User: How can a small helical binder cover a site where exposed aromatic and aliphatic groups lie among charged side chains, without burying polar atoms unpaired? The target is the molybdenum cofactor biosynthesis protein MoaE from Sphingomonadales.

Target: MMPIVARLEPGPLKPDAELAAFLDNLDGEGAVVTFVGVARPTARDGQSVNGLFLDHYPGMTETTLRDIASACAAKHGDLAIRVAHRSGHVVPGEPIVFTAVAATHRGAAFDAASELMDRLKSEAAFWKREDRADGSVWIEPSAEDRAALEKWSDNARDR

Starting 63-residue binder: MLTESRETLLKEYRRFAAFFPEITPEDEAEFIRLLREKDEEQLEHFLAHMRRLRAIIERRLAQ

Reply: It has to match both shape and polarity. All structures and binding effects here are predictions from computed models, not measurements. Substituted positions are the binder's, and the residues they touch are the target's.

User: E22 grazes the target's T63 and R66, E30 rests on P58, and R52 lies near the like-charged R146. Tighter or looser binding after E22L, E30V and R52H?

Reply: Looser, by prediction. The mutant has no reliable docked arrangement, so contacts cannot explain why.

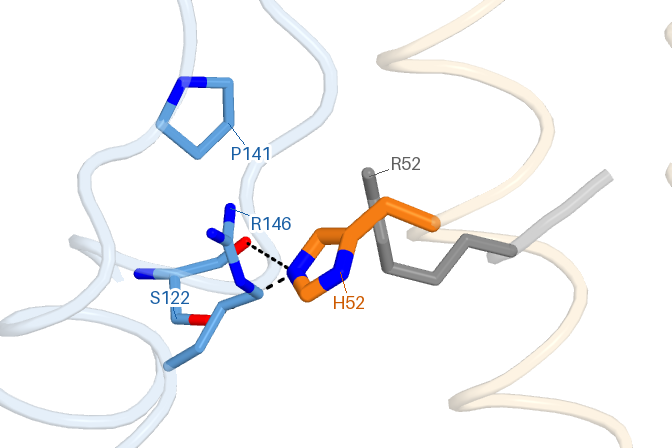
R52H near the target's S122, P141 and R146, with the old side chain gray, the new one orange and target residues blue. In every panel, a dashed line is a polar contact in that particular model; the description keeps to bonds found in a majority of the models.

User: F31 touches the target's Y57 and P58. Is F31L predicted to be an improvement?

Reply: No, roughly equal. Leucine keeps only P58, suggesting the ring is dispensable. The starting design stays.

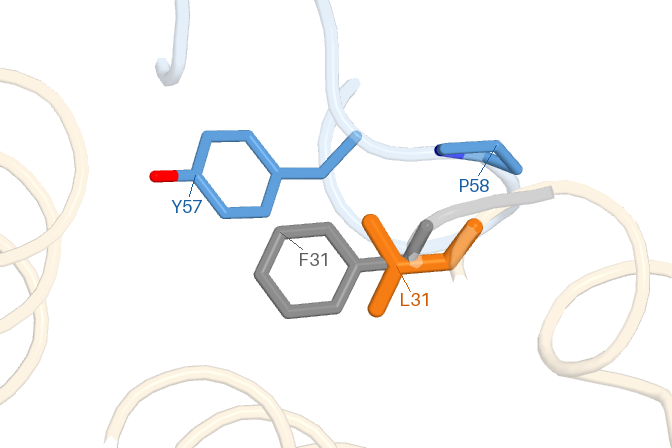
F31L beside the target's Y57 and P58.

User: Q42, on helix 3, lies against the target's W127. Is Q42E a gain, loss or wash?

Reply: A predicted wash, so it is dropped. Glutamate adds W138 contact and the binder's H49 bonds to the F126 backbone, without evident benefit.

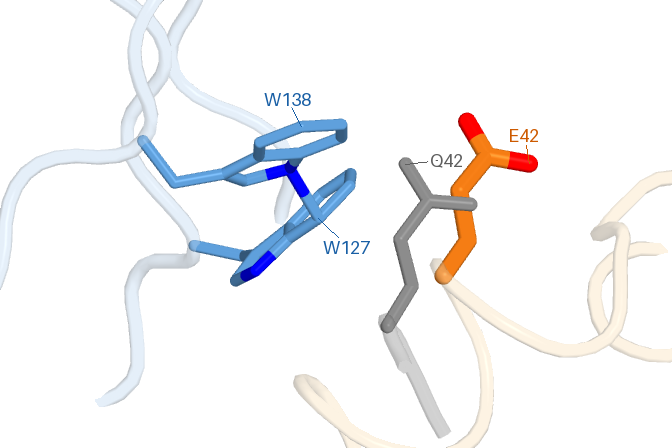
Q42E beside the target's W127 and W138.

User: Further along, H49 hydrogen-bonds to Y57 and touches A125 and F126, M50 meets Y57 and M60, and L53 meets M60, E123 and A125. Do H49Q, M50V and L53I give the target a stronger partner?

Reply: Yes, a stronger predicted partner, now the best design so far. Q49 bonds to both Y57 and the F126 backbone, V50 keeps its contacts, and I53 leaves E123. The extra bond and compact hydrophobic packing may help, though no substitution is isolated.

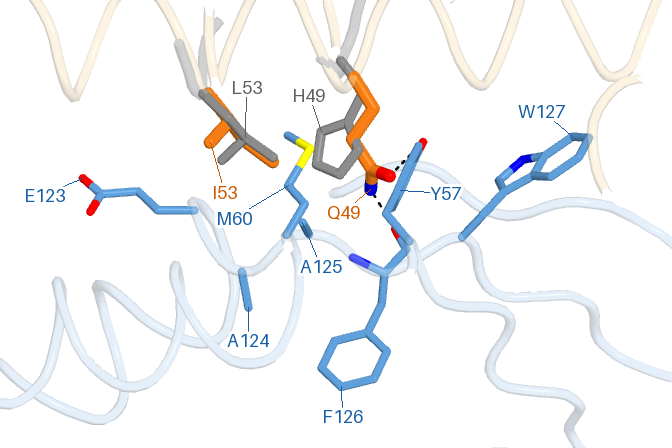
H49Q and L53I among the target's Y57, M60, A125 and F126.

User: F16 covers M60 and T63, I23 touches G59, and Q49 makes those two bonds. If the binder carried F16H, I23Y and Q49F, would binding get stronger?

Reply: No, it is expected to weaken greatly, with no dependable pose. Phenylalanine cannot make glutamine's hydrogen bonds, which may contribute.

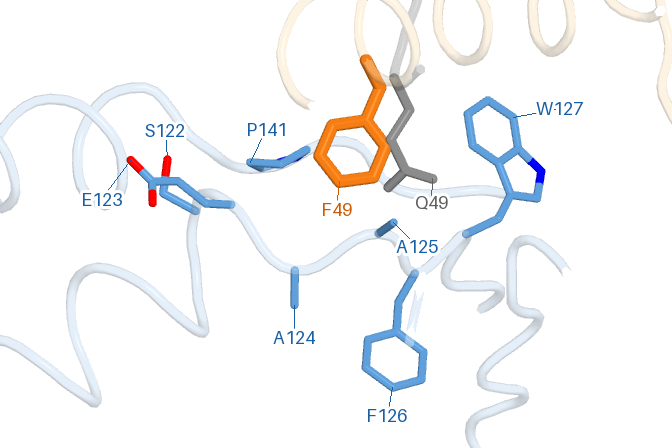
Q49F near the target's A125, F126 and W127.

User: E22 skims T63, while F31 contacts Y57 and P58. Which direction would binding move with E22N and F31V?

Reply: Sharply downward, the models say. N22 bonds to T63 and V31 keeps both contacts, but the binder's F46 and Q49 lose their hydrogen bonds to Y57, a plausible cause.

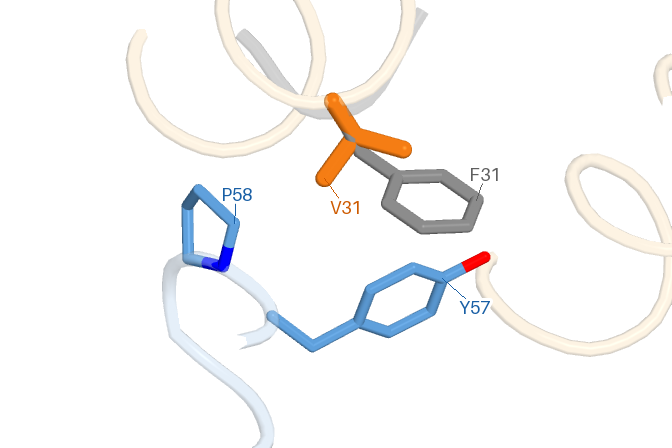
F31V beside the target's Y57 and P58.

User: In the binder's first loop, F20 touches T63 and I23 touches G59. F46 meets D55, Y57 and W127, its backbone bonding to Y57. Tighter or looser after F20E, I23N and F46Y?

Reply: Much looser in prediction, with no trustworthy placement. Making two hydrophobic loop residues polar may remove needed packing.

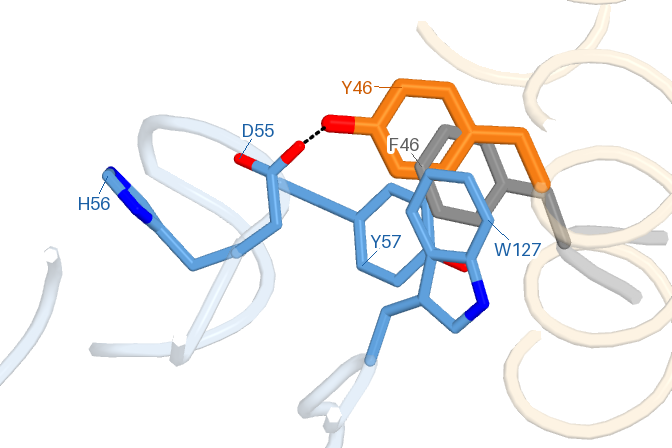
F46Y near the target's D55, Y57 and W127.

User: F31 still touches Y57 and P58. Does F31L improve on the best design so far, which carries Q49, V50 and I53?

Reply: Yes, a predicted improvement, and it is kept. L31 touches only P58, and the binder's F46 backbone bond and V50 contact with Y57 disappear. However, its L35 and K38 now reach W127, as does a hydrogen bond from Q42's backbone. The smaller residue may let this version settle toward W127.

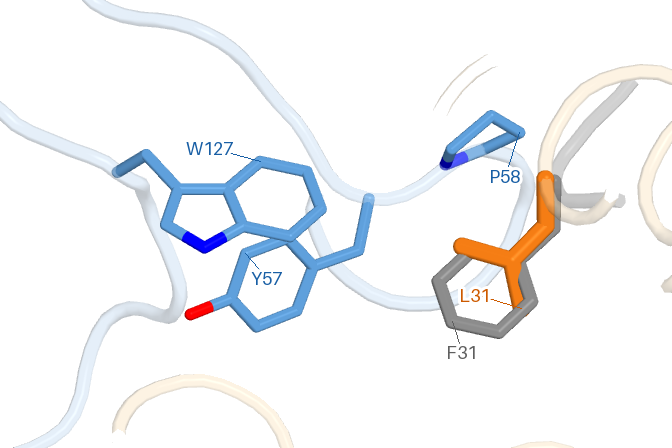
F31L with the target's Y57, P58 and W127.

User: E22 brushes T63 and R66, F46 meets Y57 and W127, and I53 meets M60, T64 and A125. E22R, F46L and I53L: gain, loss or wash?

Reply: A large predicted loss. R22 approaches the positive R66, L46 keeps both aromatic neighbors, and L53 trades T64 for E123. W127 loses the binder's L35 contact and Q42 bond. Repulsion and altered seating may both matter.

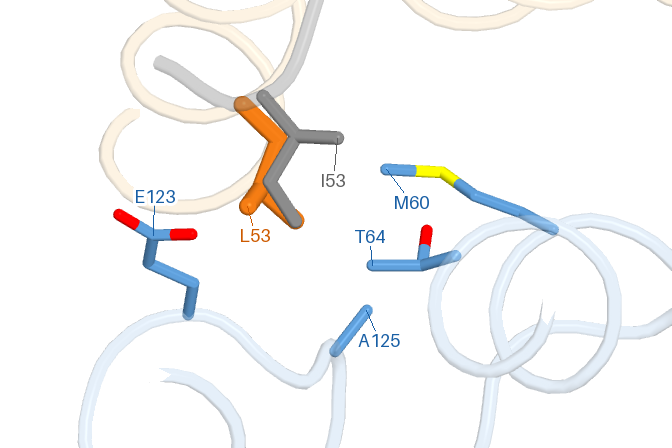
I53L among the target's M60, T64, E123 and A125.

User: Q42 touches W127 and W138, H45 touches W127 and bonds to E140 and the F126 backbone, and R52 bonds to the S122 backbone. Do Q42E, H45R and R52Y make a stronger partner?

Reply: No, a weaker one, as modelled. R45 forms a salt bridge with E140, but E42 and Y52 make only glancing contacts. Lost packing around W127 probably outweighs the bridge.

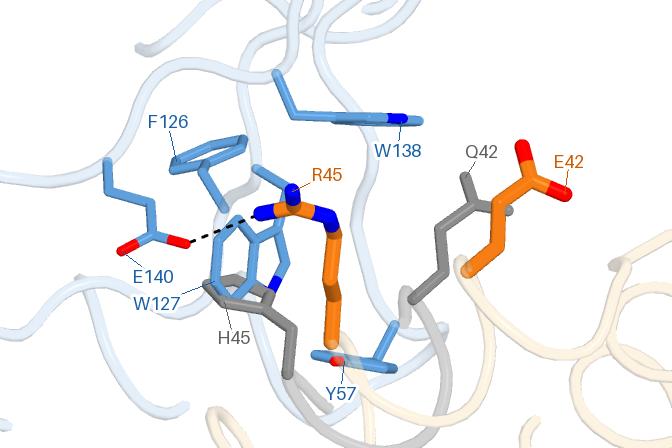
H45R and Q42E near the target's W127, W138 and E140.

User: L31 and L34 sit against P58, and I53 against M60, T64 and A125. With L31Y, L34Y and I53T, would binding strengthen?

Reply: No, predicted binding weakens greatly. Y31 meets Y57, Y34 bonds to D55, and T53 bonds to the E123 backbone. These polar additions apparently cannot replace lost packing at P58 and W127.

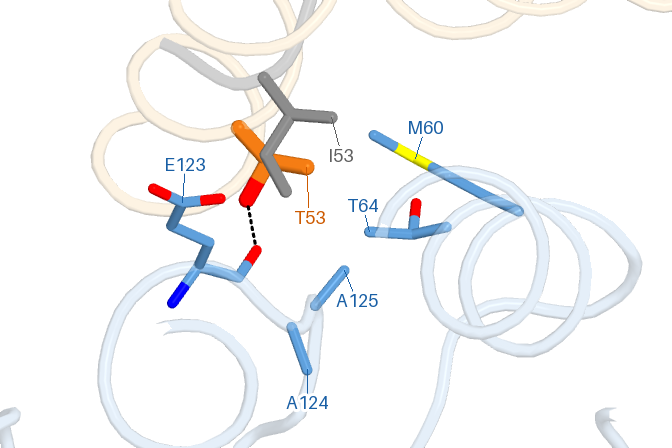
I53T among the target's M60, T64, E123 and A125.

User: F20 leans on T63. Which way would F20H move binding?

Reply: Far downward, by prediction. Histidine still touches T63, but the binder's L35 leaves W127 and its R52 loses the S122 bond. This lone substitution suggests that the larger, nonpolar ring helps seat the whole binder.

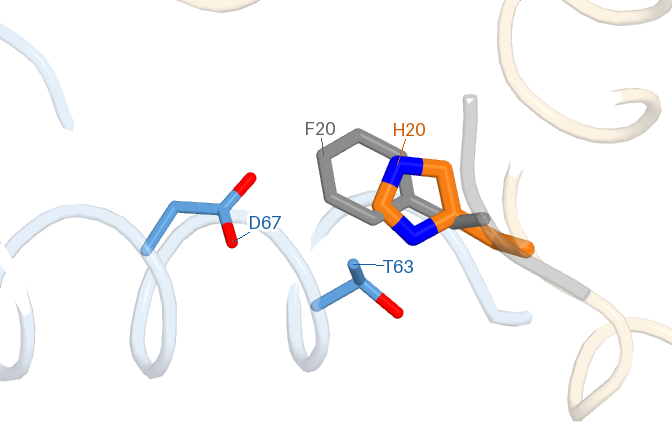
F20H beside the target's T63 and D67.

User: H45 still bonds to E140 and the F126 backbone, and R52 to the S122 backbone. Tighter or looser after H45K and R52Y?

Reply: Tighter in the models, making this the best design so far. K45 forms a salt bridge with E140, and Y52 lies against R146. Pairing opposite charges and removing a positive one near R146 could both help.

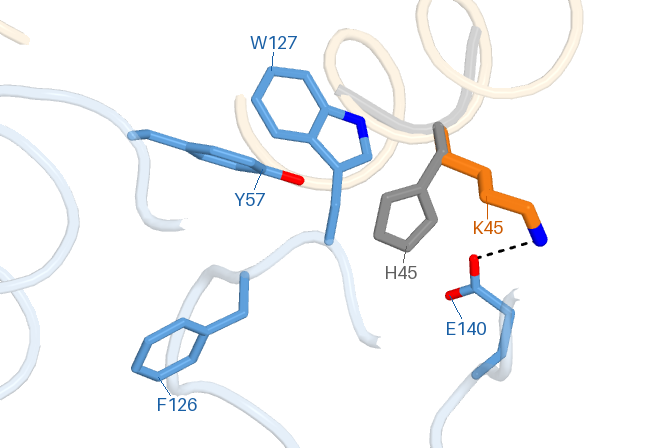
H45K near the target's F126, W127 and E140.

User: Q42 contacts both target tryptophans, and F46 contacts Y57 and W127. Are Q42E and F46K predicted to be an improvement?

Reply: No, a step backward. K46 keeps those neighbors and pairs with D55, but E42 hardly reaches either tryptophan, and the binder's L35 and K38 leave W127. Uncovering that ring is the likely cost.

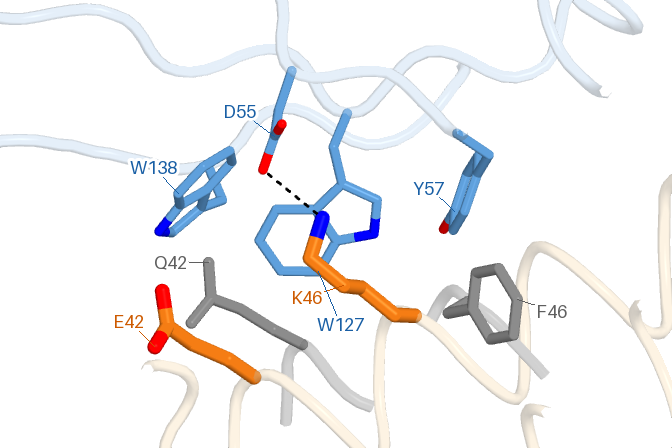
F46K and Q42E with the target's D55, Y57, W127 and W138.

User: And Q42E alone, where glutamine touches both tryptophans and its backbone bonds to W127: gain, loss or wash?

Reply: A large computed loss. E42 touches W127 but loses the bond and W138, while the binder's L35 leaves W127. The starting design lacks all three contacts, perhaps explaining its tolerance. Why adding F46K softens the loss is unclear.

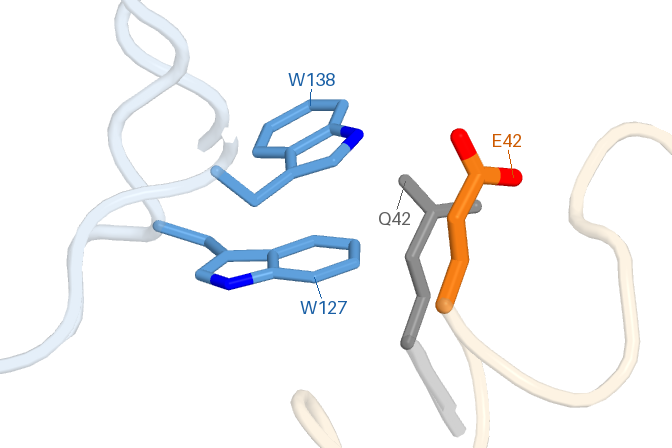
Q42E beside the target's W127 and W138.

User: L34 touches P58, and F46 touches Y57 and W127. Do L34M and F46K make a stronger partner?

Reply: No, a weaker predicted one. M34 shifts to W127, while K46 leaves Y57 for E140 and the F126 backbone. Reduced hydrophobic coverage of Y57 and P58 may be responsible.

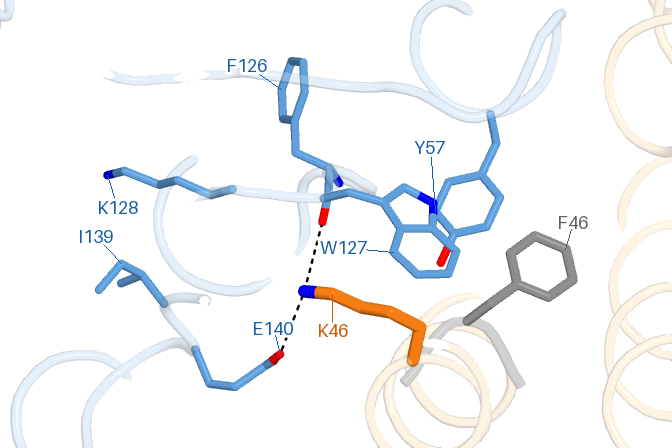
F46K near the target's Y57, F126, W127 and E140.

User: F20 now spans T63 and D67, L34 meets P58, and Q42 meets both tryptophans. Would F20H, L34M and Q42E strengthen binding?

Reply: No, it is predicted to weaken sharply. M34 keeps P58, but H20 loses D67 and E42 loses W127. F20H and Q42E each hurt alone in improved designs, so both are suspects.

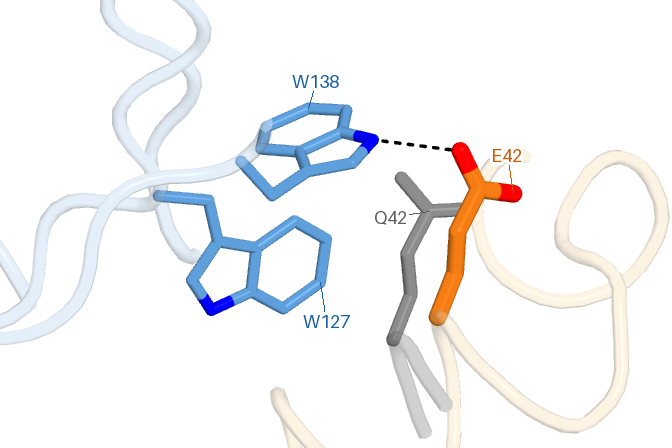
Q42E with the target's W127 and W138.

User: F19 has no lasting target contact, Q49 bonds to Y57 and the F126 backbone, and Y52 touches R146. Where would F19R, Q49L and Y52R move binding?

Reply: Steeply downward, as computed. R19 stays unengaged, R52 bonds to the S122 backbone, and L49 merely touches A125. Losing glutamine's two bonds probably contributes.

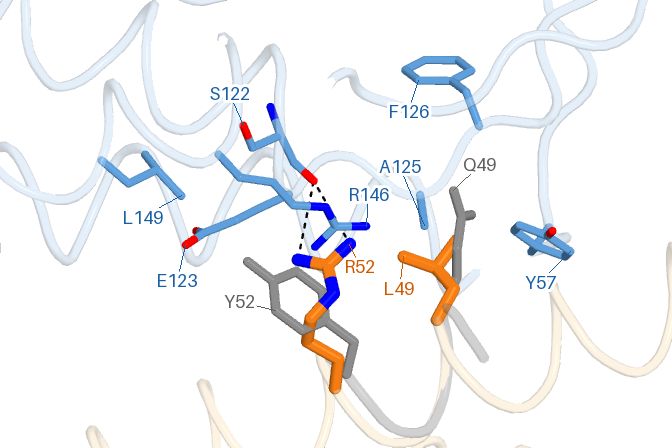
Q49L and Y52R near the target's Y57, S122, F126 and R146.

User: E44 makes no consistent target contact, while F46 meets Y57 and W127. Tighter or looser after E44A and F46K?

Reply: Much looser, by prediction. A44 remains unengaged and K46 scarcely reaches either ring. Every F46K mutant falls behind, suggesting phenylalanine fits better, though each carries another substitution.

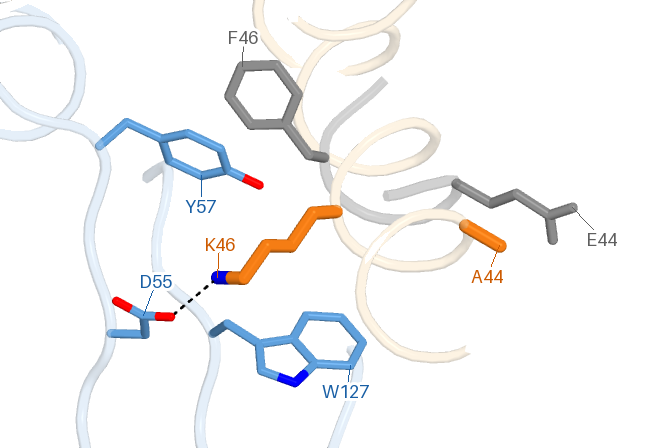
F46K and E44A with the target's D55, Y57 and W127.

User: Which design comes out best overall?

Reply: The one carrying F31L, H45K, H49Q, M50V, R52Y and L53I. It has a confidently modelled interface and is predicted to bind far better than the start.

Final design: MLTESRETLLKEYRRFAAFFPEITPEDEAELIRLLREKDEEQLEKFLAQVRYIRAIIERRLAQ

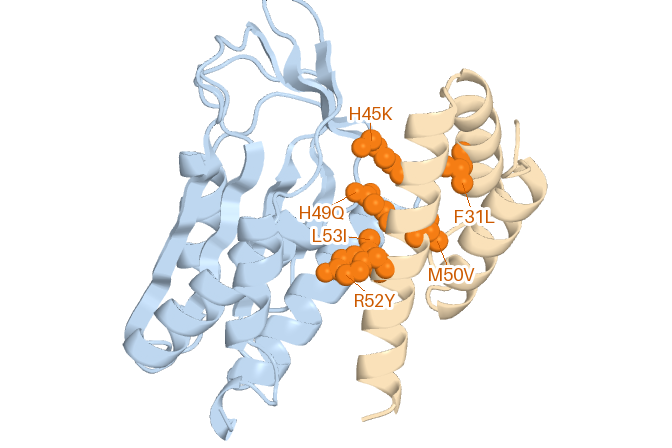
The final complex, with the target pale blue, the binder pale orange and the changed side chains as orange spheres.

User: What does this target want from a binder?

Reply: The predictions favor hydrophobic coverage of the target's Y57, P58, M60 and W127. On the binder, that means leucines at 31 and 34 against P58, phenylalanine at 46 against Y57 and W127, and F16 with compact V50 and I53 over M60. Binder L35 and neutral Q42 cover W127, while F20 supplies a nonpolar ring at T63.

Around that core, they favor matched polar groups: binder Q49 bonding to Y57 and the F126 backbone, Y52 against R146, and K38, K45 and R60 pairing with the target's D55, E140 and D67, respectively.

They disfavor histidine at 20 and, once W127 is well covered, glutamate at 42. Evidence against lysine at 46 or nonpolar residues at 49 comes only from combined substitutions. Avoid trading established packing for a new polar bond, and retest neutral substitutions as the design changes.